Side-chain changes in a nanobody against a yeast COX assembly protein

An arginine stood on a helix of the target, the COX assembly mitochondrial protein from Saccharomycetales, placing a positive charge among a tryptophan and two phenylalanines. A 119-residue nanobody was modelled against this mostly helical site. Nothing here was measured: all structures and binding outcomes were computed predictions.

Target sequence: MSYRKEYDGVDLPTNPNMPVWVLTPKEEQVIFERWRAKTFARCDSLIKAYVECSNSYENPIDAMKKCEEANQRSLGCVAKYQTMEYLDQERDILIAEKKVKQKAYREKLKQAQAAKEV

Starting nanobody: EVKLVESGGGLVQPGGSLRLSCAASGFISGLLISGWYRQTPGKQRDLVADIFGGDFTNYGDSVKGRFTISRDNTKNTVYLQMNSLKPEDTAVYYCARYLYLSGTRITYWGQGTQVTVSS

Modelled complex:
């Protein structure tokens, strides 16, 4: 799993009568969890290098000392992406997804209304 | 190998406070998301709070405004300050630390500490 299981594949609660930029608490939580998962994904190669370095030593204290440079590179990468700018990008992505879902819902209502009039 | 040890649980009256601690050993925990989950018998573990970096916290709806998660990186320790405790907060509280690696979530759990809120 790439992040918390309860957010994988979750249908977003969407109120089709609300503007797409009005977010529910559940939608804000999805944004937060995506941002968190993507932060790690952007740094995956550096985190792998640290984990591989750490695993090459049986003694954890030796791993901490010998892999400190790899650890600091991983932390620097995470700090680079752990920002409001990247959180706002995830907000924009979710709003775009809501636009698509809202359009699909309105098309279904139009089809349902036309079927009633036949 | 990550080892998590919880402490600070116990029995408290409604309206009271407790502070849970979770100390980690075995490697540098700066990359890990640190959190608290709770579980009552017959139910799955529910998120109470987690913290990513120094500024980004997340809380379960039922504890917002009453509980505060914090971290002391020099002691590799995460705290949960629980105020205005209610009987429905009674549960086993588990410390968790996790990260994502190559699309997989890797989670380390503590053994749990009992919190009981009762008259």
């Amino acid at each position: 799993m790439s992040y918390r299981k309860e957010y994988d594949g979750v249908d977003l609660p969407t109120n089709p009568n609300m503007p797409v930029w009005v977010l529910t608490p559940k939608e804000e939580q999805v944004i937060f969890e995506r941002w968190r998962a993507k932060t790690f994904a952007r740094c995956d190669s550096l985190i792998k290098a640290y984990v591989e370095c750490s695993n090459s030593y049986e003694n954890p204290i030796d791993a901490m000392k010998k892999c400190e440079e790899a650890n600091q590179r991983s932390l620097g990468c995470v700090a680079k992406y752990q920002t409001m700018e990247y959180l706002d990008q995830e907000r924009d992505i979710l709003i775009a997804e809501k636009k698509v879902k809202q359009k699909a819902y309105r098309e279904k209502l139009k089809q349902a209304q036309a079927a009633k009039e036949v | 190998e990550v080892k998590l040890v919880e402490s600070g649980g116990g029995l408290v009256q409604p309206g009271g406070s407790l502070r849970l601690s979770c100390a980690a050993s075995g490697f540098i925990s700066g990359l890990l998301i640190s959190g608290w989950y709770r579980q009552t018998p017959g139910k799955q573990r529910d998120l109470v709070a987690d913290i990513f970096g120094g500024d980004f916290t997340n809380y379960g709806d039922s504890v917002k405004g009453r509980f505060t998660i914090s971290r002391d990186n020099t002691k590799n320790t995460v705290y949960l300050q629980m105020n205005s405790l209610k009987p429905e907060d009674t549960a086993v509280y588990y410390c968790a630390r996790y990260l994502y690696l190559s699309g997989t979530r890797i989670t380390y759990w503590g053994q749990g500490t009992q919190v009981t809120v009762s008259s």

Numbering is sequential along each chain and follows no antibody scheme. At the start, the arginine, target R36, formed a salt bridge with binder D50 in CDR2, the second of the nanobody's three binding loops. Nearby, binder F52 lay against target W35, R36, T39, F40, V78 and Q82. CDR1 reached target Y50 and L75, while CDR3 ran along the target from F40 to V51. A script chose the changes, building each candidate on the running best.

The first candidate combined Y98D, L101N and G103T in CDR3, and the target was predicted to find it a far looser partner. Binder L101 had rested on target I47, K48 and V51, whereas Y98 only grazed target R36, and G103 the target's N-terminus. The variant could not be placed reliably. Putting a polar amide on a greasy patch was a plausible cause, although the changes were not separated. The start remained the running best.

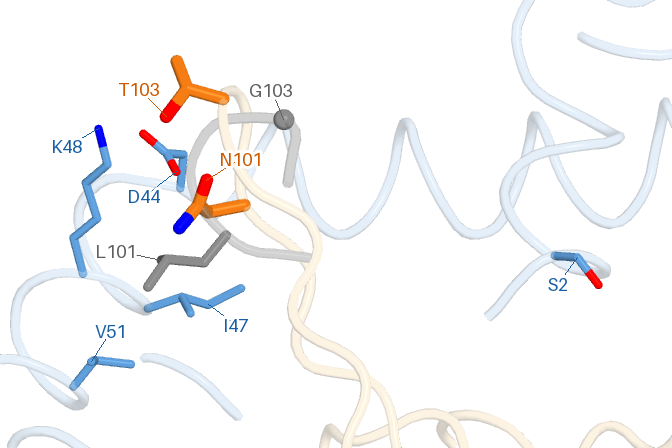
L101N and G103T near target D44, I47, K48 and V51, with old side chains in gray, new ones in orange and target residues in blue. Dashes in these pictures mark polar contacts in a single prediction; the text follows the consensus of the predictions, so the two can differ.

The next candidate carried F56I in CDR2, and the bottom line was improved predicted binding. Isoleucine kept the phenylalanine's contacts with target F32, W35 and M84, giving up Q82. Elsewhere, binder D61 in the framework met target P25, and binder Y100 gained target R36 while leaving Y3. A branched aliphatic side chain may have fitted beside the target's rings more comfortably than another ring did. F56I was carried forward.

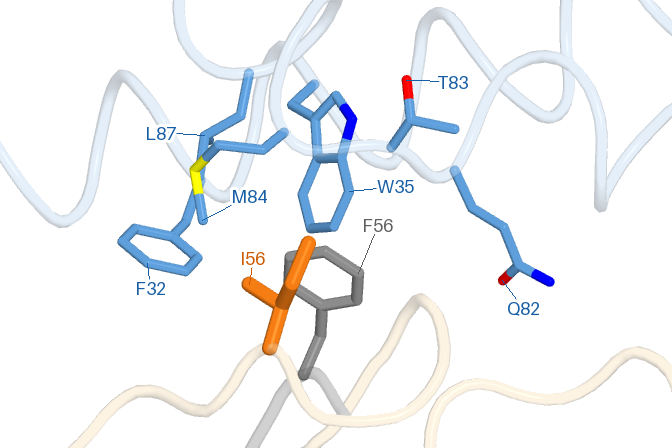
F56I beside target F32, W35, Q82 and M84.

For G30I in CDR1, the computed binding outlook was negative. Isoleucine packed against target L75, which glycine had only brushed, but the binder shifted. Its N58 lost a hydrogen bond to target Q29, its D61 left target P25, and its D50 approached the likewise negative target E33. The local gain apparently cost more elsewhere, and glycine stayed.

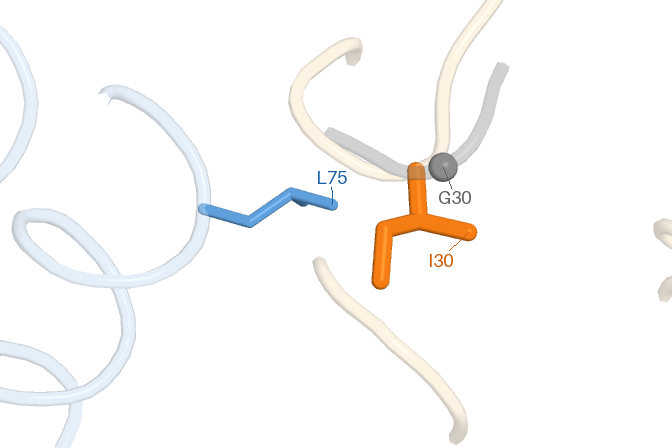
G30I beside target L75.

Introducing F52D, I56T and S102M greatly decreased predicted affinity, and no dependable pose emerged. Binder F52 had filled the middle of the site, I56 had lain on hydrophobic target side chains, and S102 had hydrogen-bonded to target D44 and K48. Burying a carboxylate in place of a ring is usually expensive, but the more polar threonine and the lost serine hydroxyl could also have contributed. None was kept.

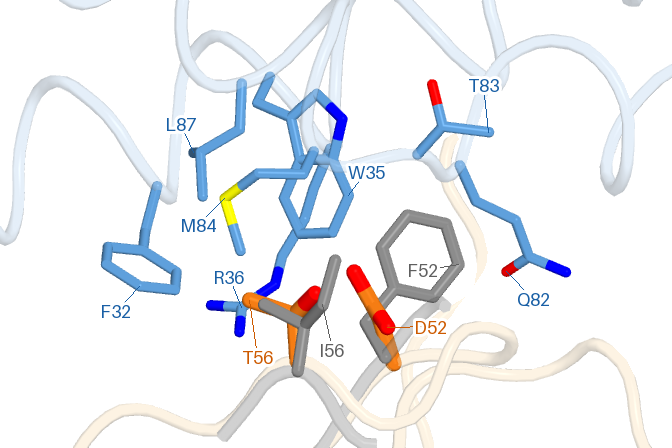
F52D and I56T laid onto the earlier design's pose, near target F32, W35, R36 and Q82.

Relative to the running best, Y100F in CDR3 left the modelled association about the same. Phenylalanine covered target R36, A37 and F40 just as tyrosine had, suggesting that the ring did the work and the hydroxyl added little. Tyrosine was retained.

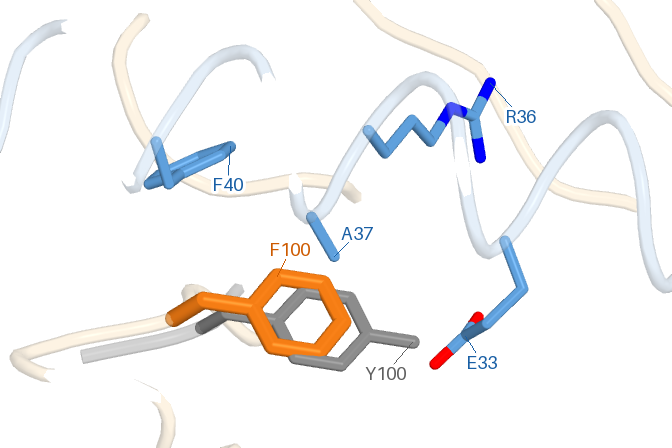
Y100F against target R36, A37 and F40.

In silico, L32D with G53L lowered affinity sharply. Binder position 32 had no stable contact with the target before or after. At position 53, packing on target V78 and Q82 replaced a backbone hydrogen bond to Q82. Hydrogen bonds to target Q29 and K48 also disappeared, as did the contact of binder F52 with target T39. The leucine may have crowded the interface, or the aspartate may have unsettled CDR1. Both were dropped.

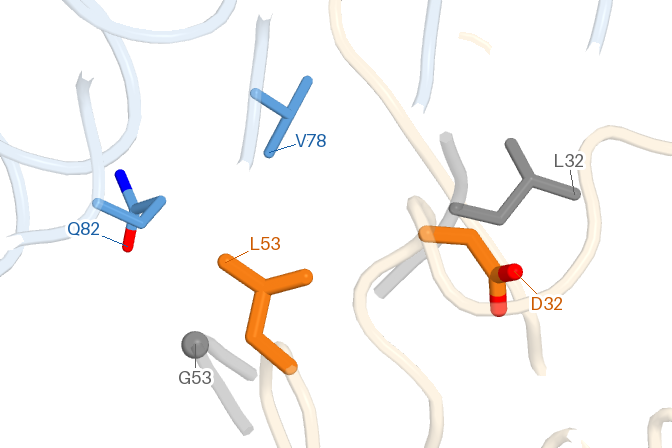
G53L and L32D with target V78 and Q82, the old binder laid onto the new pose.

With I33A in CDR1, the target was expected to find the binder a looser partner. Isoleucine had pressed against target R36 and F40, which alanine scarcely reached. Binder R105 gained a salt bridge to target E33, and binder Y98 replaced Y100 on target R36, but hydrogen bonds to target Q29 and Q82 were lost. This single change suggested that hydrophobic bulk mattered here, and I33 stayed.

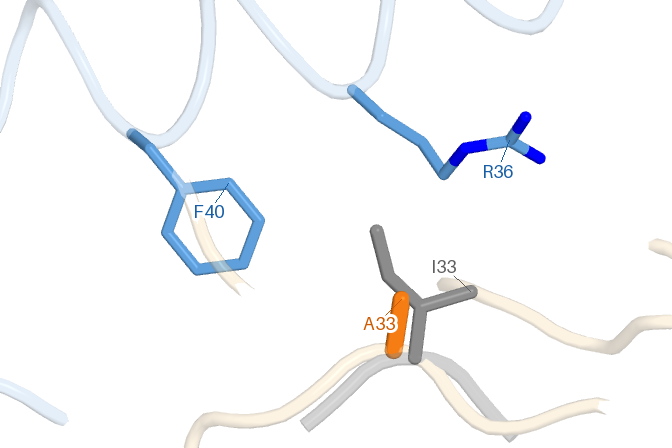
I33A beside target R36 and F40.

The bottom line on F27L with N58D was essentially unaffected predicted binding. Binder position 27 kept its backbone hydrogen bond to target Y50 and its contact with S54, trading packing on Y50 for M64. Position 58 stayed on target F32 and exchanged a hydrogen bond to Q29 for a salt bridge to R36. The trades may have cancelled, or each may have mattered little. The running best stood.

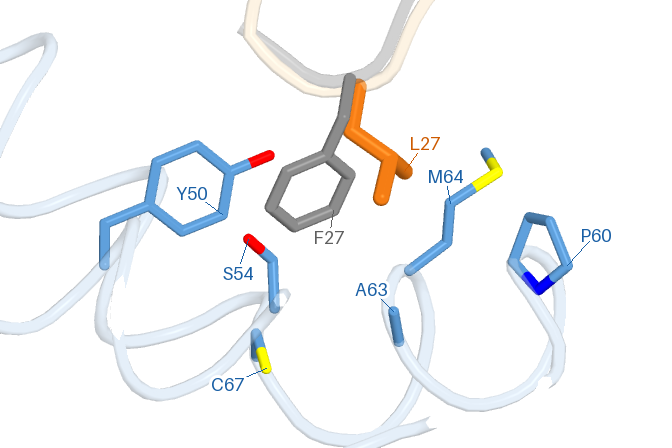
F27L near target Y50, S54 and M64.

For F27Q with L99W, the predicted outlook was positive. Binder L99 had contacted only target F40, while tryptophan extended to I47 and V51. Binder Q27 lay on target M64 in place of Y50 and S54, and hydrogen bonds to target Y50, Q82 and K48 were lost. The broad indole covering more hydrophobic surface seemed the likelier source of the gain, though neither change was tested alone. Both were carried forward.

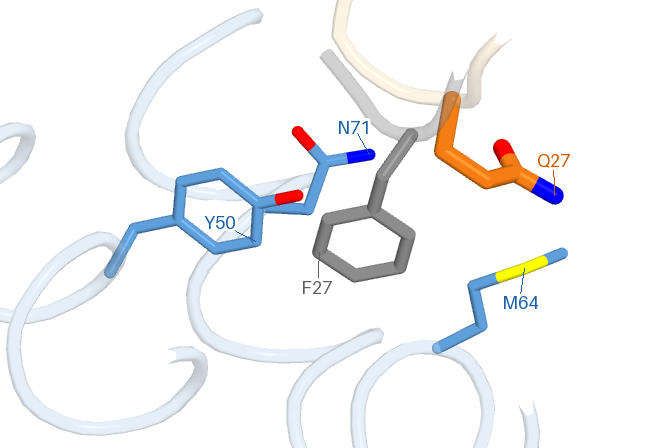
F27Q near target Y50, M64 and N71, the old binder laid onto the new pose.

Introducing T104R into CDR3 left computed affinity about unchanged. Both side chains merely skimmed target Y3, so the new charge probably had little to act on. Binder S102 lost its side-chain hydrogen bond to target D44 without evident cost. The change was not adopted.

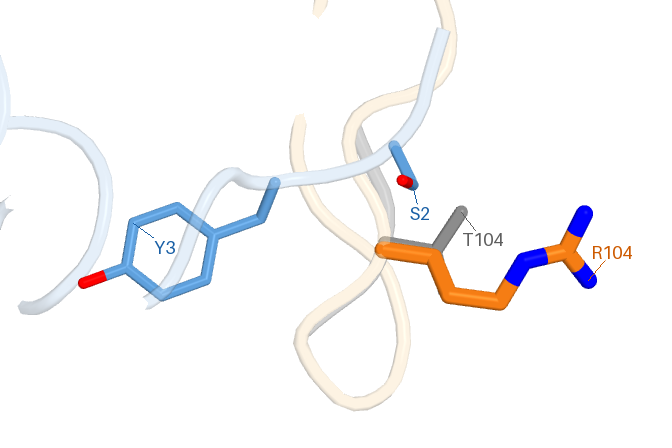
T104R near target S2 and Y3.

Relative to the running best, I56V weakened the predicted association. Isoleucine by then touched target W35, T83 and M84, whereas valine, one carbon smaller, reached only W35. A regained hydrogen bond from binder S102 to target K48 did not compensate. Since phenylalanine had also fared worse, this spot seemed to prefer an intermediate size, and I56 was kept.

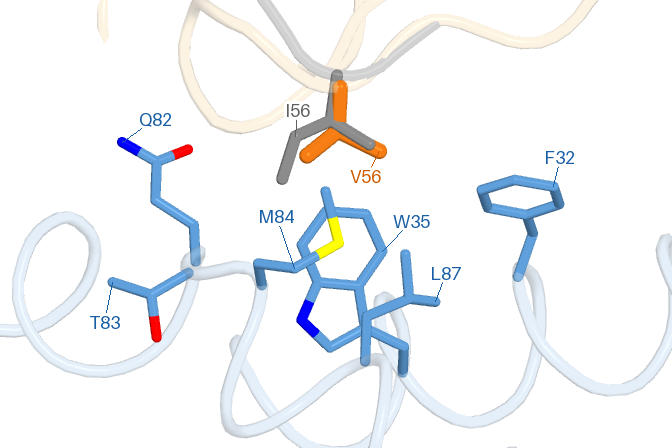
I56V beside target W35, T83 and M84.

The candidate pairing G53L with W99A was computed to have much lower affinity. Alanine retained target F40 but lost I47 and V51, while leucine met target V78 and made a backbone hydrogen bond to Q82. The binder moved, drawing its Q27, F52 and I56 away from target M64, V78 and T83, respectively. Stripping bulk from CDR3 while adding it to CDR2 may have spoiled the fit, and neither change survived.

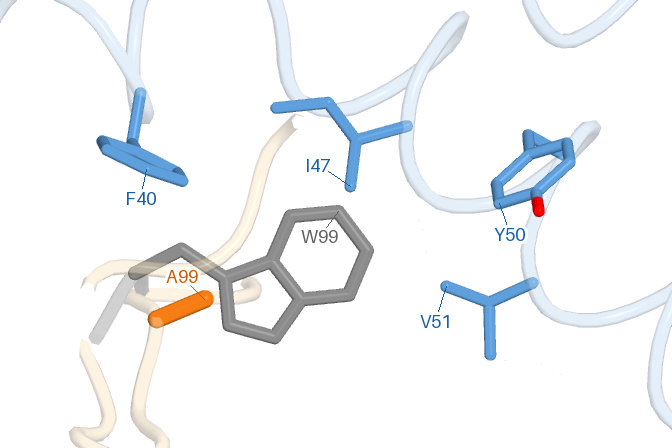
W99A against target F40, I47, Y50 and V51.

With Y100V, L101S and R105F engineered into CDR3, the nanobody was predicted to be a far looser partner. Binder Y100 had covered target R36, A37 and F40, and L101 had leaned on target K48, while R105 had no lasting contact. No trustworthy pose remained to inspect, but shrinking two adjacent packing residues probably weakened the loop's hold. The candidate was set aside.

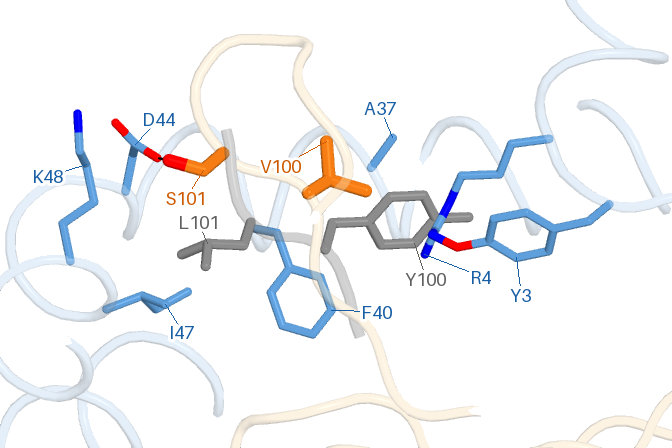
Y100V and L101S near target A37, F40, I47 and K48.

For Q27F, N58Y and L101V together, the bottom line was better modelled binding. Binder Y58 packed on target Q29 and F32, where asparagine had hydrogen-bonded to the former and touched the latter. Binder V101 met target I47 instead of K48, and W99 gained target Y50 as binder I28 left it. The restored F27 made no persistent contact. An added ring beside target F32 and a snugger CDR3 were both reasonable explanations. All three changes were carried forward.

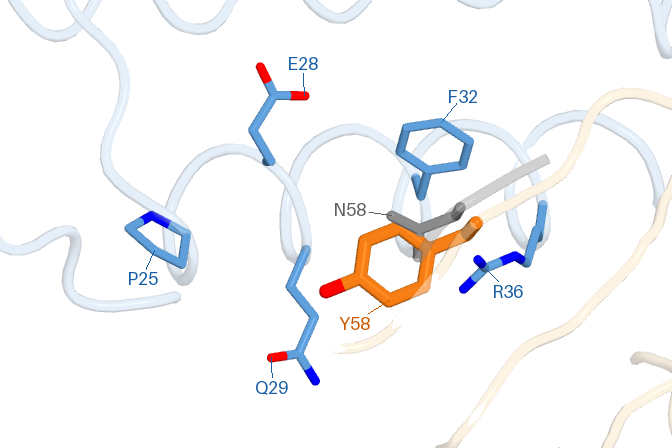
N58Y near target Q29, F32 and R36.

The computed outlook for D50L with G53T in CDR2 was strongly negative. Leucine could not replace the aspartate's salt bridge to target R36, and threonine added a branched side chain where glycine had just grazed target Q82. Either could explain why the variant found no convincing placement, and both were discarded.

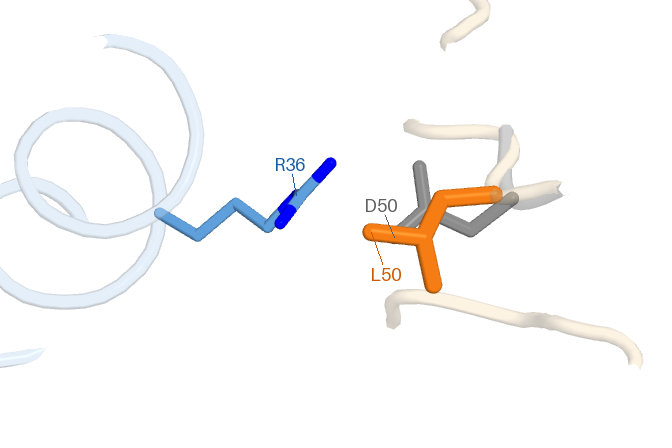
D50L laid onto the earlier design's pose, beside target R36.

Introducing I28H and S102V decreased expected affinity by a wide margin and left the pose uncertain. Binder I28 had no regular target contact by then, but S102 had hydrogen-bonded to target D44 through both backbone and side chain. Losing the side-chain bond had been tolerated with T104R, so valine's branching or the histidine's effect on CDR1 may also have mattered. The running best was unchanged.

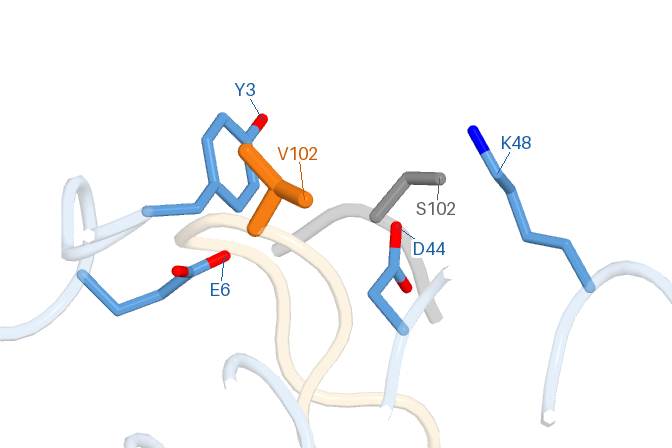
S102V laid onto the earlier design's pose, near target D44 and K48.

Against the running best, I28V, T57W and Y100Q greatly weakened the modelled association. Binder V28 stayed clear of the target, while W57 went from threonine's faint touch on target F32 to packing on F32, W35 and Q82. Binder Q100 kept target A37 and F40, adding a hydrogen bond to the A37 backbone, but lost R36. Binder F52 also left target R36, I56 left target W35 and T83, and D61 neared the negative charge of target E28. The tryptophan may have gained its contacts at its neighbours' expense. The set was rejected.

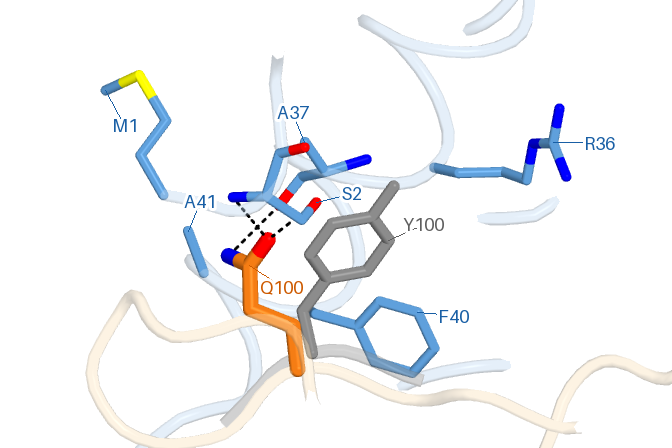
Y100Q beside target R36, A37 and F40.

In silico, L31W, D50S and T57N together lowered affinity steeply. Binder L31 had nestled among target Y50, S74, L75 and V78, D50 had paired with target R36, and T57 had only brushed target F32. The variant settled into no reliable pose. Tryptophan may have been too large for the leucine's niche, and serine offered the arginine no opposing charge. None of the three was adopted.

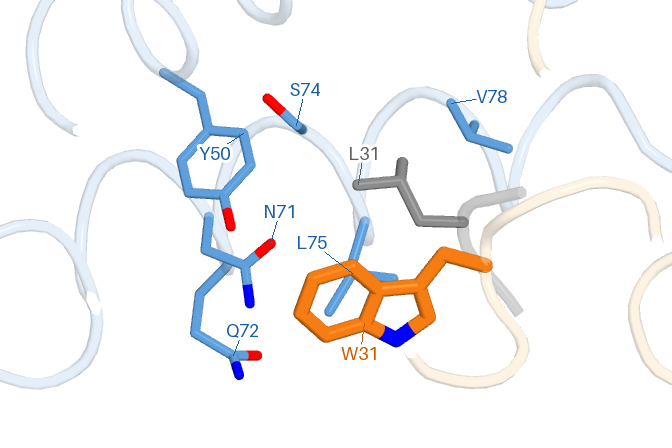
L31W laid onto the earlier design's pose, near target Y50, S74, L75 and V78.

With S29Y and Y100T built in, the target was predicted to find the nanobody a much looser partner. Binder position 29 hardly touched target L75 in either form, while threonine at 100 held target F40 but lost R36 and A37. The missing ring was the likelier cause, though it was not isolated, and neither change was kept.

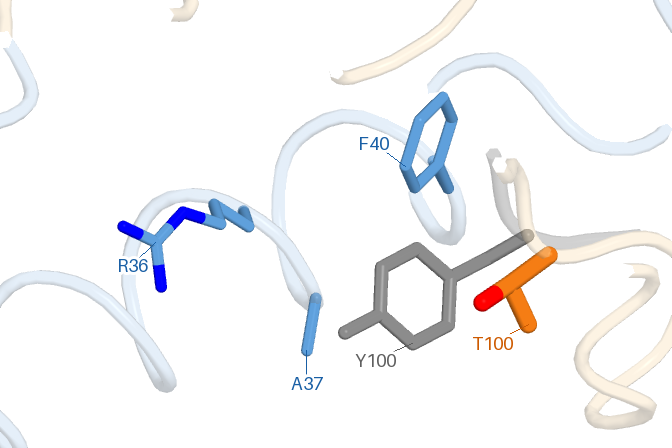
Y100T beside target R36, A37 and F40.

The best design overall was the candidate that brought in Q27F, N58Y and L101V. With position 27 back to phenylalanine, it differed from the start by F56I, N58Y, L99W and L101V. Its interface was modelled with confidence, and its predicted binding was far better than the start's.

Final nanobody: EVKLVESGGGLVQPGGSLRLSCAASGFISGLLISGWYRQTPGKQRDLVADIFGGDITYYGDSVKGRFTISRDNTKNTVYLQMNSLKPEDTAVYYCARYWYVSGTRITYWGQGTQVTVSS

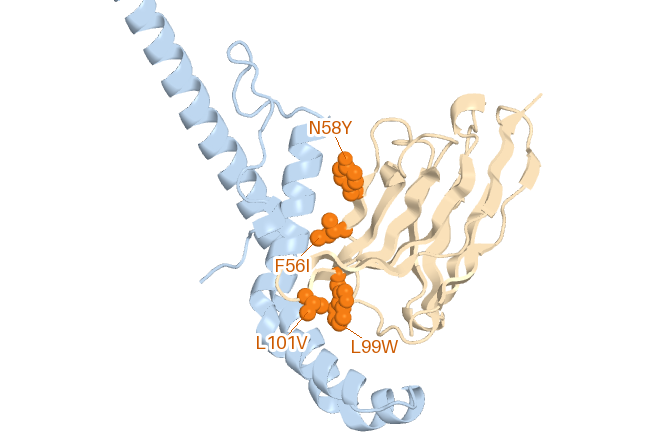
The whole final complex, with the target in pale blue, the binder in pale orange and the side chains that differ from the start as orange spheres.

Taken together, the predictions favored a largely hydrophobic binding face with a few well-placed polar groups. At its centre, binder D50 supplied a negative charge for target R36, while binder I33, F52 and an aromatic ring at 100 packed around target R36 and F40. On one flank, the best design had a mid-sized aliphatic residue at 56 against target W35 and M84, and a tyrosine at 58 against target F32. On the other, binder L31, W99 and V101 covered the patch formed by target I47, Y50, V51 and L75, and the small, polar binder S102 hydrogen-bonded to target D44.

The predictions disfavored trimming binder I33 or I56 and enlarging G30, each of which was tested alone. Less certainly, because the changes came in groups, they also argued against removing the charge at binder position 50 or the ring at 100, placing polar side chains at 52 or 101, and adding bulk at 31, 53 or 102. New contacts alone did not make a better candidate: the favored designs extended the hydrophobic coverage while leaving the cluster around target R36 intact.